# Side-chain swaps in a minibinder against a DUF4124 protein

The target is a DUF4124 domain-containing protein from Pseudomaricurvus sp. HS19.

Target sequence: MMAPLAMGEEIYKCIDSNGNPRFSQHPCDGHAETVTIETPNALETQPVDEAVTSTLTHNRHLRELDAAIRDKGYELDVLAKERDRELAELESRRSDAGRYLVMSVTDYKLDEEIQAAQNRYRREIARVQAEQDRLIAERQRLAAEGAR

Starting binder: SIRFLIALTKYFINYEGNDYKEILGIMESMEKKLIENERKEKNKKNRDRIRFFLLRLQELIEEYKEEPGSEKIIFEAKKLAKKGLKDLEDIAAQ

Structure prediction before any mutation:
């Protein structure tokens, strides 16, 4: 009489006395609201007519492409922020050490690390930009196909 | 435990709502569990991976408080959580 192996941890949403949500592996005590929240995997699949399905699928695709294009824009902004933060941290090692001994092997290796980071971010930004461009082109094609 | 932290991190990644208090509550609960797991972790490499995730999450929590409801900050936090989740799952498998 063994239940199947438990697949996920239970997550309890608790509301503290200030009305702020807190998430715990244990049920809440007292008067706080207690909710068992399972890992969400809600997928709604609805049977519909073929003609309605074609129109709804087309419009859903357009909305999904618009969201993906927007998300690529956010990703580019985040990559630029991450690049600037990493470069600033690397550069701080140079000034933080108080190294007045120029020509050290450590400084040469730091310059290599900085260059490698710049190159990595340049490549990743270019990749994401190309993906965004592809999504924009796909969105244009899909919109053109549905116009008639 | 690290398994609860993994589950909570997955929940955050898949959370599609936009409520400020709920998103902040999830992130702060993750922060608390990262602190606990960092203190318990005896392997220096694994501890450093947890600490990196923790420090970046703390920065994003503060930024989110300064720009409540920012979709960009939520996107960035989920991107961090995806990378951190990979580290946590690797640690749990050891």
């Amino acid at each position: 009489m063994m239940a199947p192996l438990a697949m996920g941890e239970e997550i309890y949403k608790c509301i503290d006395s200030n009305g702020n949500p807190r998430f715990s592996q244990h049920p809440c005590d007292g008067h706080a609201e207690t909710v068992t929240i399972e890992t969400p995997n809600a997928l709604e699949t609805q049977p519909v007519d073929e003609a309605v399905t074609s129109t709804l699928t087309h419009n859903r695709h357009l909305r999904e492409l618009d969201a993906a294009i927007r998300d690529k824009g956010y990703e580019l902004d985040v990559l630029a922020k991450e690049r600037d933060r990493e470069l600033a941290e690397l550069e701080s090692r140079r000034s933080d050490a108080g190294r007045y001994l120029v020509m050290s092997v450590t400084d040469y290796k730091l310059d290599e690390e900085i260059q490698a980071a710049q190159n990595r971010y340049r490549r990743e930004i270019a990749r994401v930009q190309a993906e965004q461009d592809r999504l924009i082109a796909e969105r244009q094609r899909l919109a053109a196909e549905g116009a008639r | 435990s690290i398994r609860f932290l993994i589950a909570l991190t997955k929940y955050f990644i898949n959370y599609e709502g936009n409520d400020y208090k709920e998103i902040l509550g999830i992130m702060e609960s993750m922060e608390k569990k990262l602190i606990e797991n960092e203190r318990k972790e005896k392997n220096k490499k694994n501890r450093d991976r947890i600490r990196f995730f923790l420090l970046r999450l703390q920065e994003l929590i503060e930024e989110y408080k300064e720009e409540p409801g920012s979709e960009k900050i939520i996107f960035e936090a989920k991107k961090l959580a995806k990378k951190g989740l990979k580290d946590l799952e690797d640690i749990a498998a050891q």

All structures and binding outcomes here are computed predictions, and none has been checked by experiment.

## K72Q

The starting binder is the first reference. Its K72, in helix 4, lies against Y74 and D77 on a target helix. Swapping it for glutamine is predicted to impair binding. The mutant cannot be placed reliably on the target, so its contacts are unknown, but a neutral amide probably suits the acidic D77 less well than lysine does.

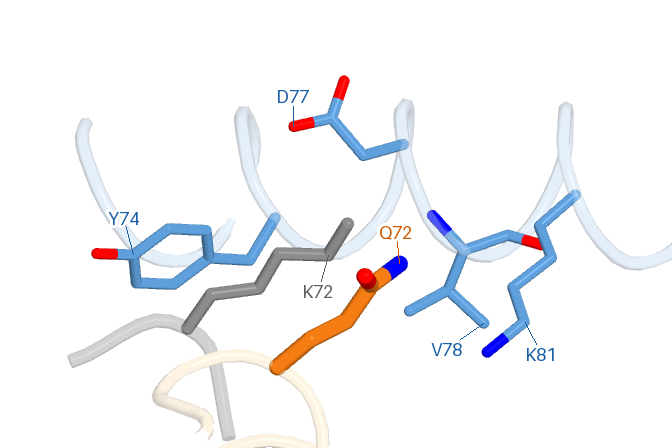
K72Q near target Y74, D77, V78 and K81, with the old side chain gray, the new one orange and target residues blue. In every panel, a dashed line is a polar contact in that particular model; the text goes by what most predictions agree on, which may be fewer bonds.

## S29T

S29, in binder helix 2, touches F23 on a target strand and hydrogen-bonds to its backbone. The threonine mutant is expected to be a weaker binder. Its placement is uncertain. Threonine keeps the hydroxyl, but its extra methyl group may crowd a spot where the binder comes close to the target's main chain.

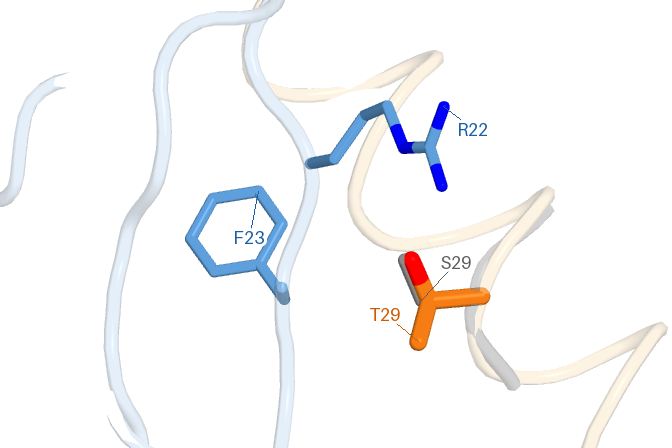
S29T beside target R22 and F23.

## F75M

The binder's F75, in helix 4, rests on target D71, Y74 and E75. Methionine here is expected to reduce affinity. No dependable complex emerges. Although still hydrophobic, a flexible chain probably cannot replace a flat ring spread across the helix surface.

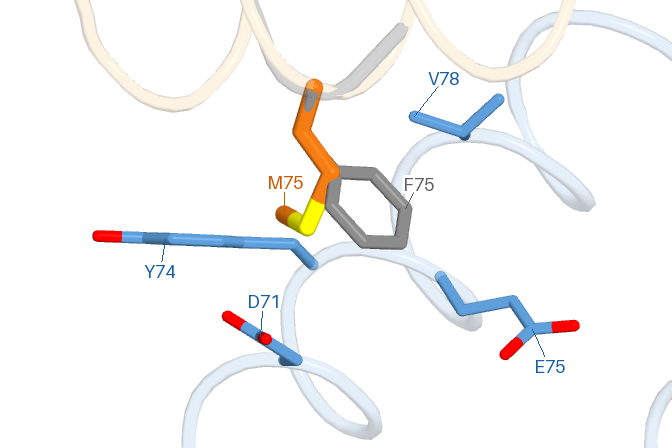
F75M laid onto the reference pose, with target D71, Y74, E75 and V78.

## R3M

R3, in binder helix 1, runs alongside E9 in a target loop. With methionine in its place, the design is predicted to bind worse. The model does not settle on an arrangement. Methionine offers a long chain but no charge, which suggests that attraction to E9 is part of what arginine contributes.

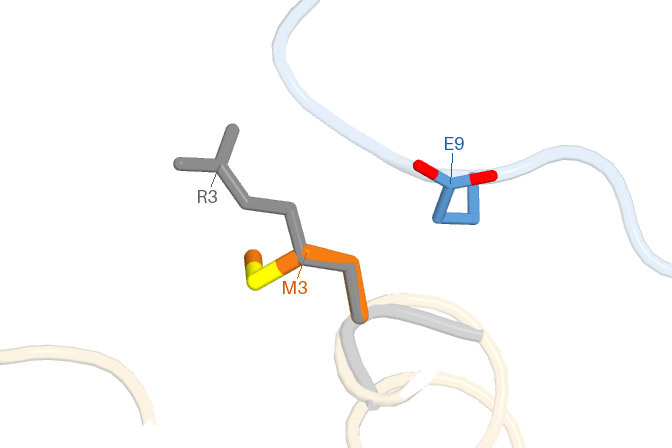
R3M laid onto the reference pose, with target E9.

## L8E

Also in helix 1, the binder's L8 nestles against target I11 and F23. Glutamate is predicted to impair binding severely. The mutant has no trustworthy docked structure. The likely cost is burial of a charge: a carboxylate must shed water to sit here, and these hydrophobic neighbors offer nothing in return.

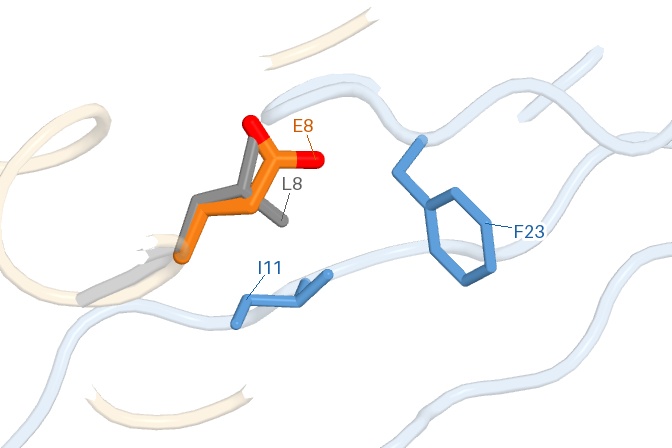
L8E laid onto the reference pose, with target I11 and F23.

## K72N

This swap puts asparagine in place of the binder lysine that meets target Y74 and D77. A weaker binder is expected. As with glutamine, the binding geometry is unresolved. Asparagine is both neutral and shorter, so it may give up reach along Y74 as well as attraction to D77.

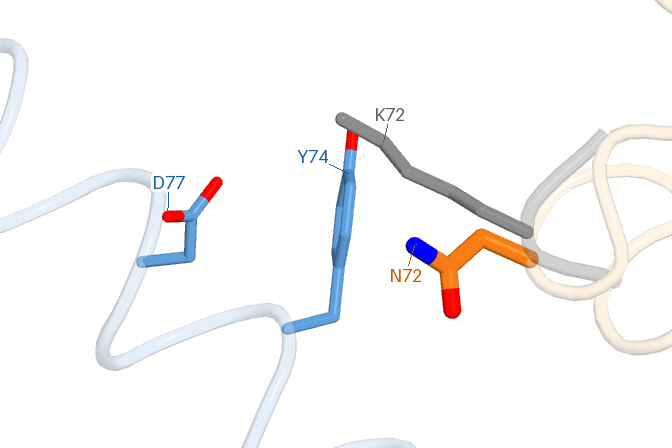
K72N near target Y74 and D77.

## K79Y

K79, in binder helix 4, only grazes target E75, V78 and E82. Tyrosine is expected to enhance affinity greatly, and this mutant becomes the reference.

The new ring settles against target E75 and V78, probably turning a loose contact into a broad one that covers the valine and the nonpolar part of the glutamate. The gain comes even though binder E71 loses its hydrogen bond to target Y74 and binder E76 no longer rests against target K81.

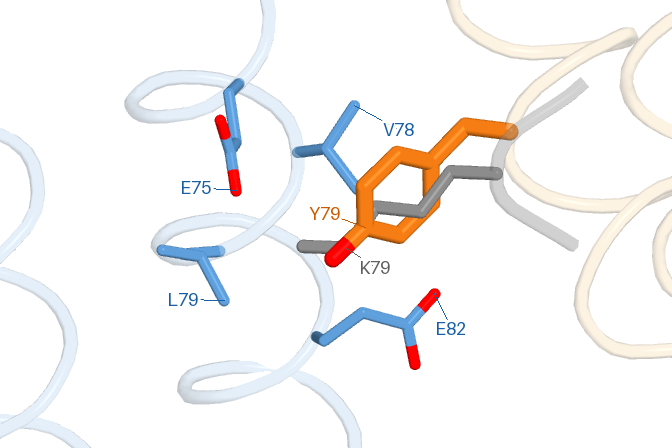
K79Y among target E75, V78, L79 and E82.

## K72Q again

In the reference carrying K79Y, binder K72 touches target Y74 and D77 and forms a salt bridge with the latter. The glutamine mutant is predicted to bind worse. Q72 stays against Y74 but loses D77, while binder A7 picks up a contact with target I37. Touching the tyrosine appears not to be enough without a positive charge near this acidic surface.

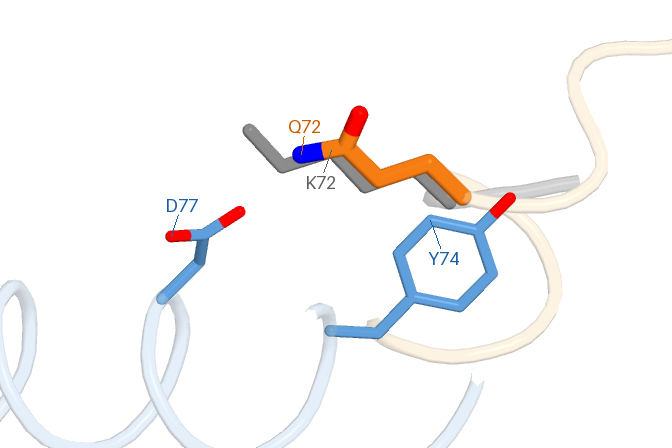
K72Q in the K79Y background, with target Y74 and D77.

## F75T

Threonine replaces the binder phenylalanine that spans target D71, Y74 and E75. The swap is expected to reduce affinity sharply. No reliable pose is found. Threonine is small, polar and a poor helix former, and together with the methionine result this suggests that the site depends on a large, flat side chain.

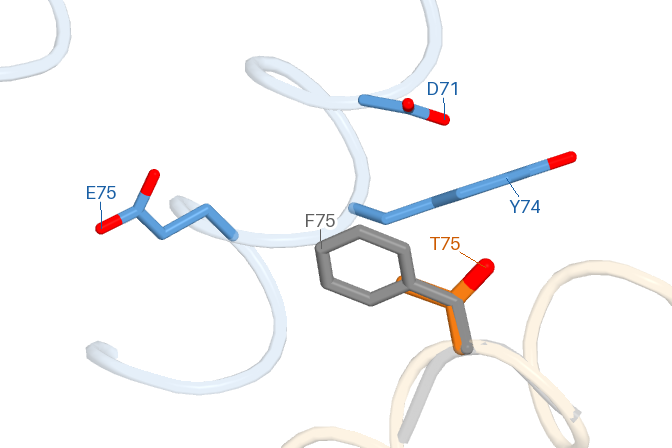
F75T laid onto the reference pose, with target D71, Y74 and E75.

## E59D

In the reference, E59 of binder helix 3 forms a salt bridge with target R85. Shortening it to aspartate is predicted to make a far weaker binder. Where the mutant sits is unclear. The charge is unchanged, so the loss may come from shorter reach toward R85, or from aspartate's poorer fit in a helix.

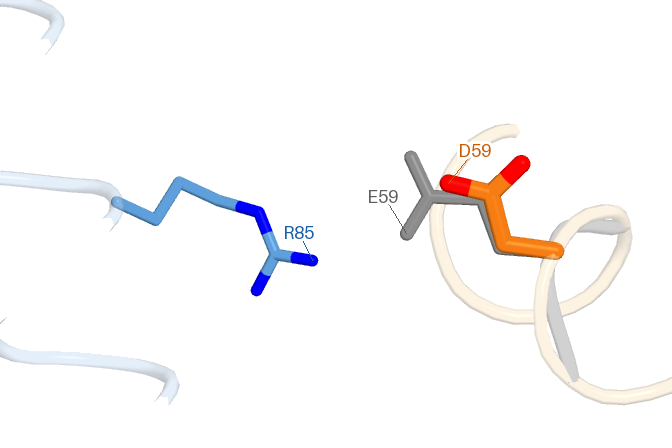
E59D laid onto the reference pose, with target R85.

## K21F

K21, in binder helix 2, leans on target P21. The phenylalanine mutant is predicted to bind much worse, and it yields no credible complex. Aromatic rings often pair well with proline, so the original contact does not explain this result. A rigid ring may simply not fit where a flexible lysine does.

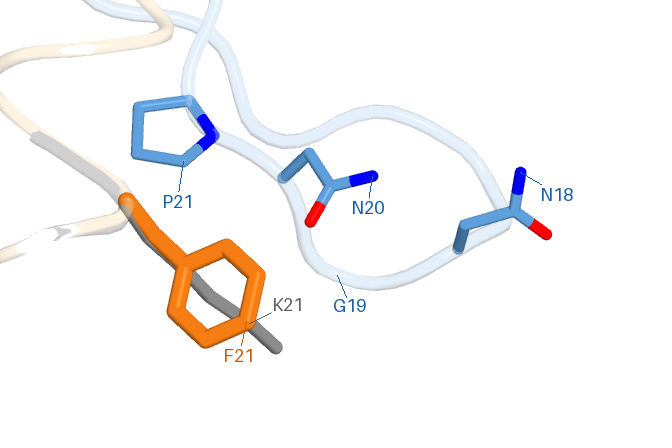
K21F laid onto the reference pose, with target N18, G19, N20 and P21.

## R56Q

The binder's R56, in helix 3, lies against target R85, bringing like charges close together. Replacing it with glutamine is predicted to impair binding.

Q56 hydrogen-bonds to R85, and elsewhere binder E22 no longer lies snugly against target K13. The local change looks favorable and does not account for the outcome. Arginine may be useful for its length or for attraction to nearby target E82, so an apparent repulsion is not always worth removing.

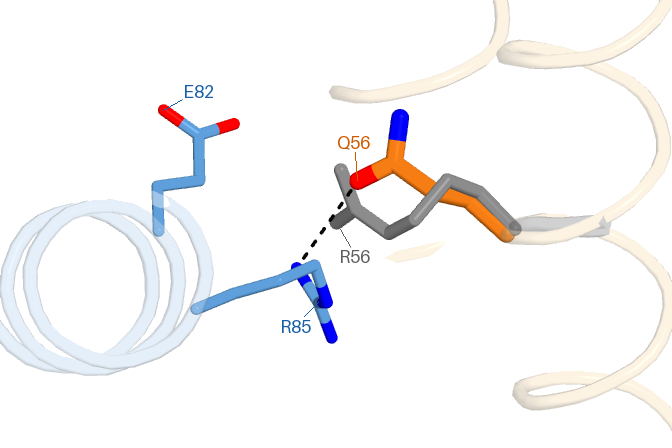
R56Q near target E82 and R85.

## L80F

L80, in binder helix 4, has no consistent contact with the target. Phenylalanine is predicted to improve binding, so the reference now carries K79Y+L80F.

F80 reaches target V78 and E82, and binder R56 also comes to rest against E82. The larger ring probably bridges a gap that leucine leaves open, enclosing V78 together with binder Y79.

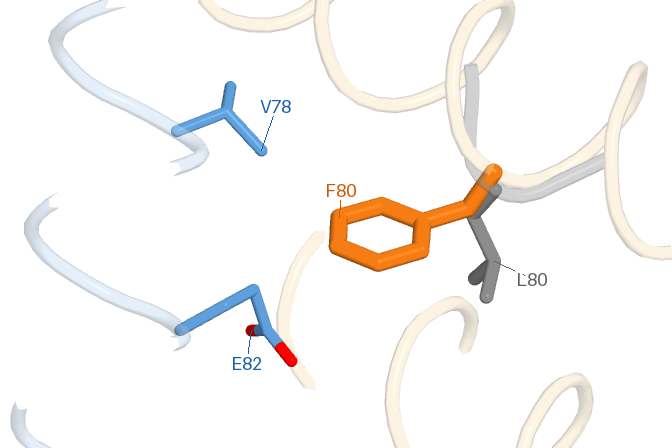
L80F beside target V78 and E82.

## K72Y

Binder K72 still contacts target Y74 and keeps its salt bridge to D77. Putting tyrosine here is expected to produce a much weaker binder.

The binder shifts on the target, with Y72 now touching target R63 and hydrogen-bonding to D66. Binder F52 meets target Y74 and V78, while binder R56 leaves target E82 and R85 to pair with D71. Losing the charge and adding bulk probably unsettles the original arrangement, and the new contacts do not appear to compensate.

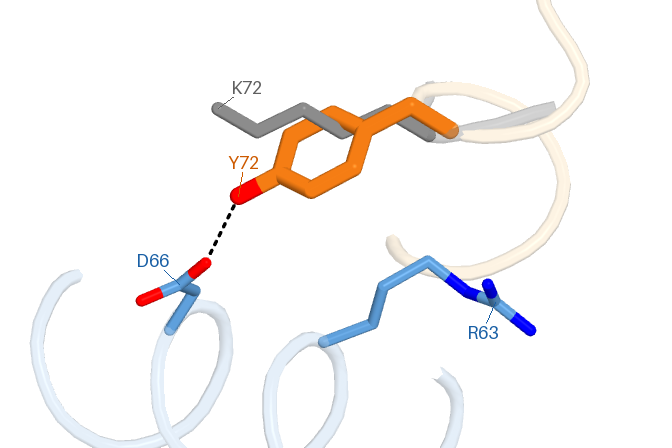
K72Y with the reference binder laid onto the mutant's pose, near target R63 and D66.

## K72R

Arginine takes the place of the binder lysine that sits by target Y74 and D77. Predicted binding is essentially unchanged, and the reference keeps lysine.

R72 touches Y74 but has no salt bridge to D77 and approaches the like charge of target K81. That particular bridge therefore seems dispensable. Across the swaps at this position, what appears to matter is a long, positively charged side chain.

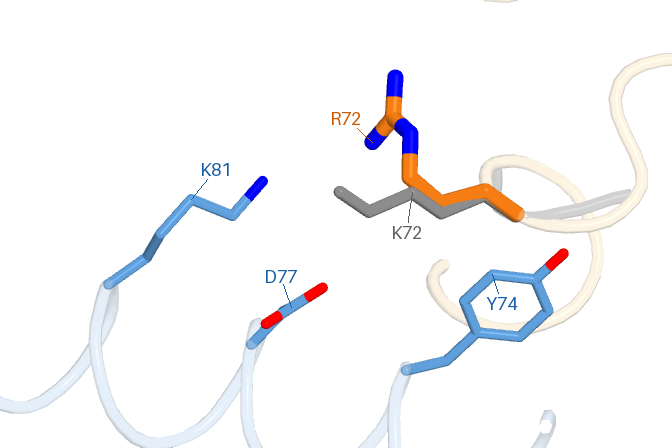
K72R near target Y74, D77 and K81.

## K10E

K10, in binder helix 1, just brushes target I37. Reversing its charge with glutamate is expected to leave affinity about the same, and the swap is not kept. E10 makes fuller contact with I37, while binder A7 loses touch with target I11. These small changes may offset each other, and charge seems to matter little at this edge.

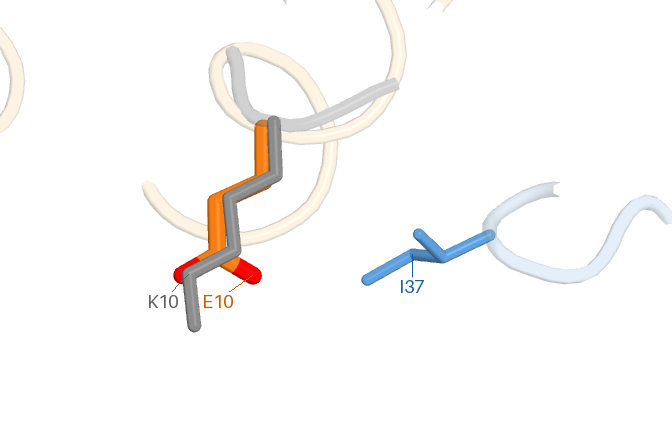
K10E beside target I37.

## E63N

In the current reference, E63 of binder helix 3 makes only slight contact with target K81. The asparagine mutant is predicted to bind about as well, and the reference stays. N63 has no lasting target contact. Although E63 forms a salt bridge with K81 in the starting design, it seems to contribute little here, perhaps because binder E76 also pairs with that lysine.

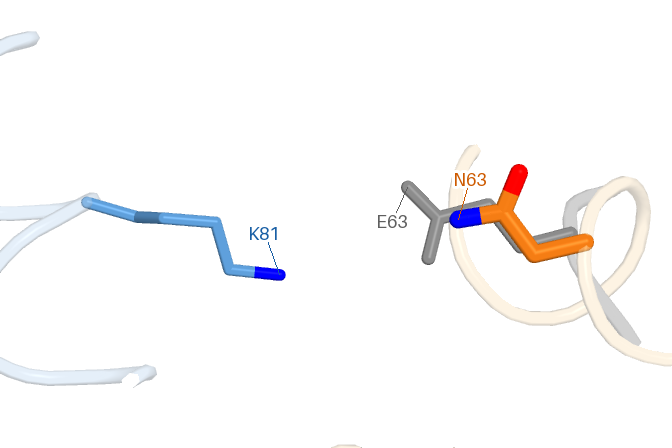
E63N near target K81.

## Y79L

The binder's Y79 covers target E75 and V78. Leucine is expected to reduce affinity substantially.

L79 keeps V78 but loses E75, and binder R56 gives up its contact and salt bridge with target E82. New salt bridges, from binder E63 to target K81 and binder K83 to target E82, do not make up the difference. Hydrophobicity alone appears insufficient, and tyrosine's breadth is the likely advantage over both leucine and lysine.

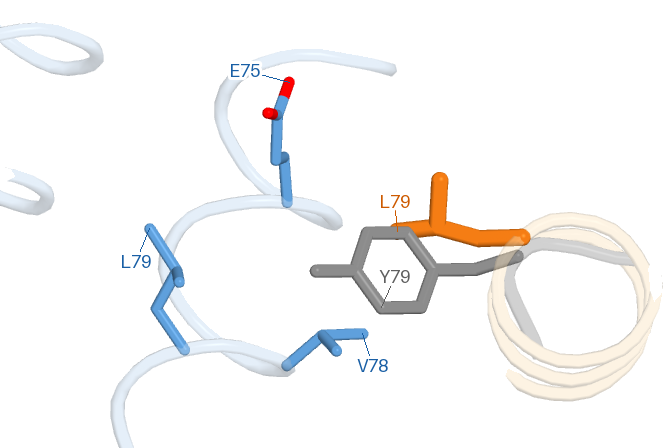
Y79L among target E75, V78 and L79.

## The final design

The best design is K79Y+L80F. It has a confidently modelled interface and is predicted to bind far better than the starting binder.

Final binder: SIRFLIALTKYFINYEGNDYKEILGIMESMEKKLIENERKEKNKKNRDRIRFFLLRLQELIEEYKEEPGSEKIIFEAKYFAKKGLKDLEDIAAQ

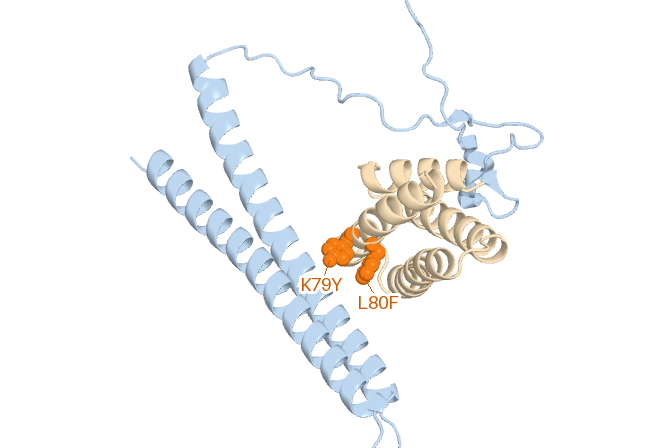
The whole final complex, with the target pale blue, the binder pale orange and the side chains changed by K79Y+L80F as orange spheres.

## What this target wants from a binder

Along the target helix from D71 to E82, the predictions favor aromatic side chains from binder helix 4: F75 over target D71, Y74 and E75, Y79 over E75 and V78, and F80 over V78 and E82. Both predicted gains come from placing a ring where the old residue made little or no contact.

Around these rings, they favor long, charged binder residues: lysine or arginine at 72 near target Y74 and D77, arginine at 56 by target E82 and R85, and glutamate at 59 to reach R85.

On the target's strands and adjoining loop, they favor keeping the binder's hydrophobic L8 against I11 and F23, its small S29 at the F23 backbone, R3 beside E9 and K21 against P21. Binder F4, Y11, E22, I26 and E28 also contact this region, but their importance is untested. Binder positions 10 and 63 tolerate the swaps tried.

The predictions argue against a charge at binder position 8, neutral residues at 3, 56 or 72, and non-aromatic replacements at 75 or 79. Rings are not welcome everywhere, faring poorly at 21 and 72, and even S29T and E59D, which look conservative, are expected to cost affinity.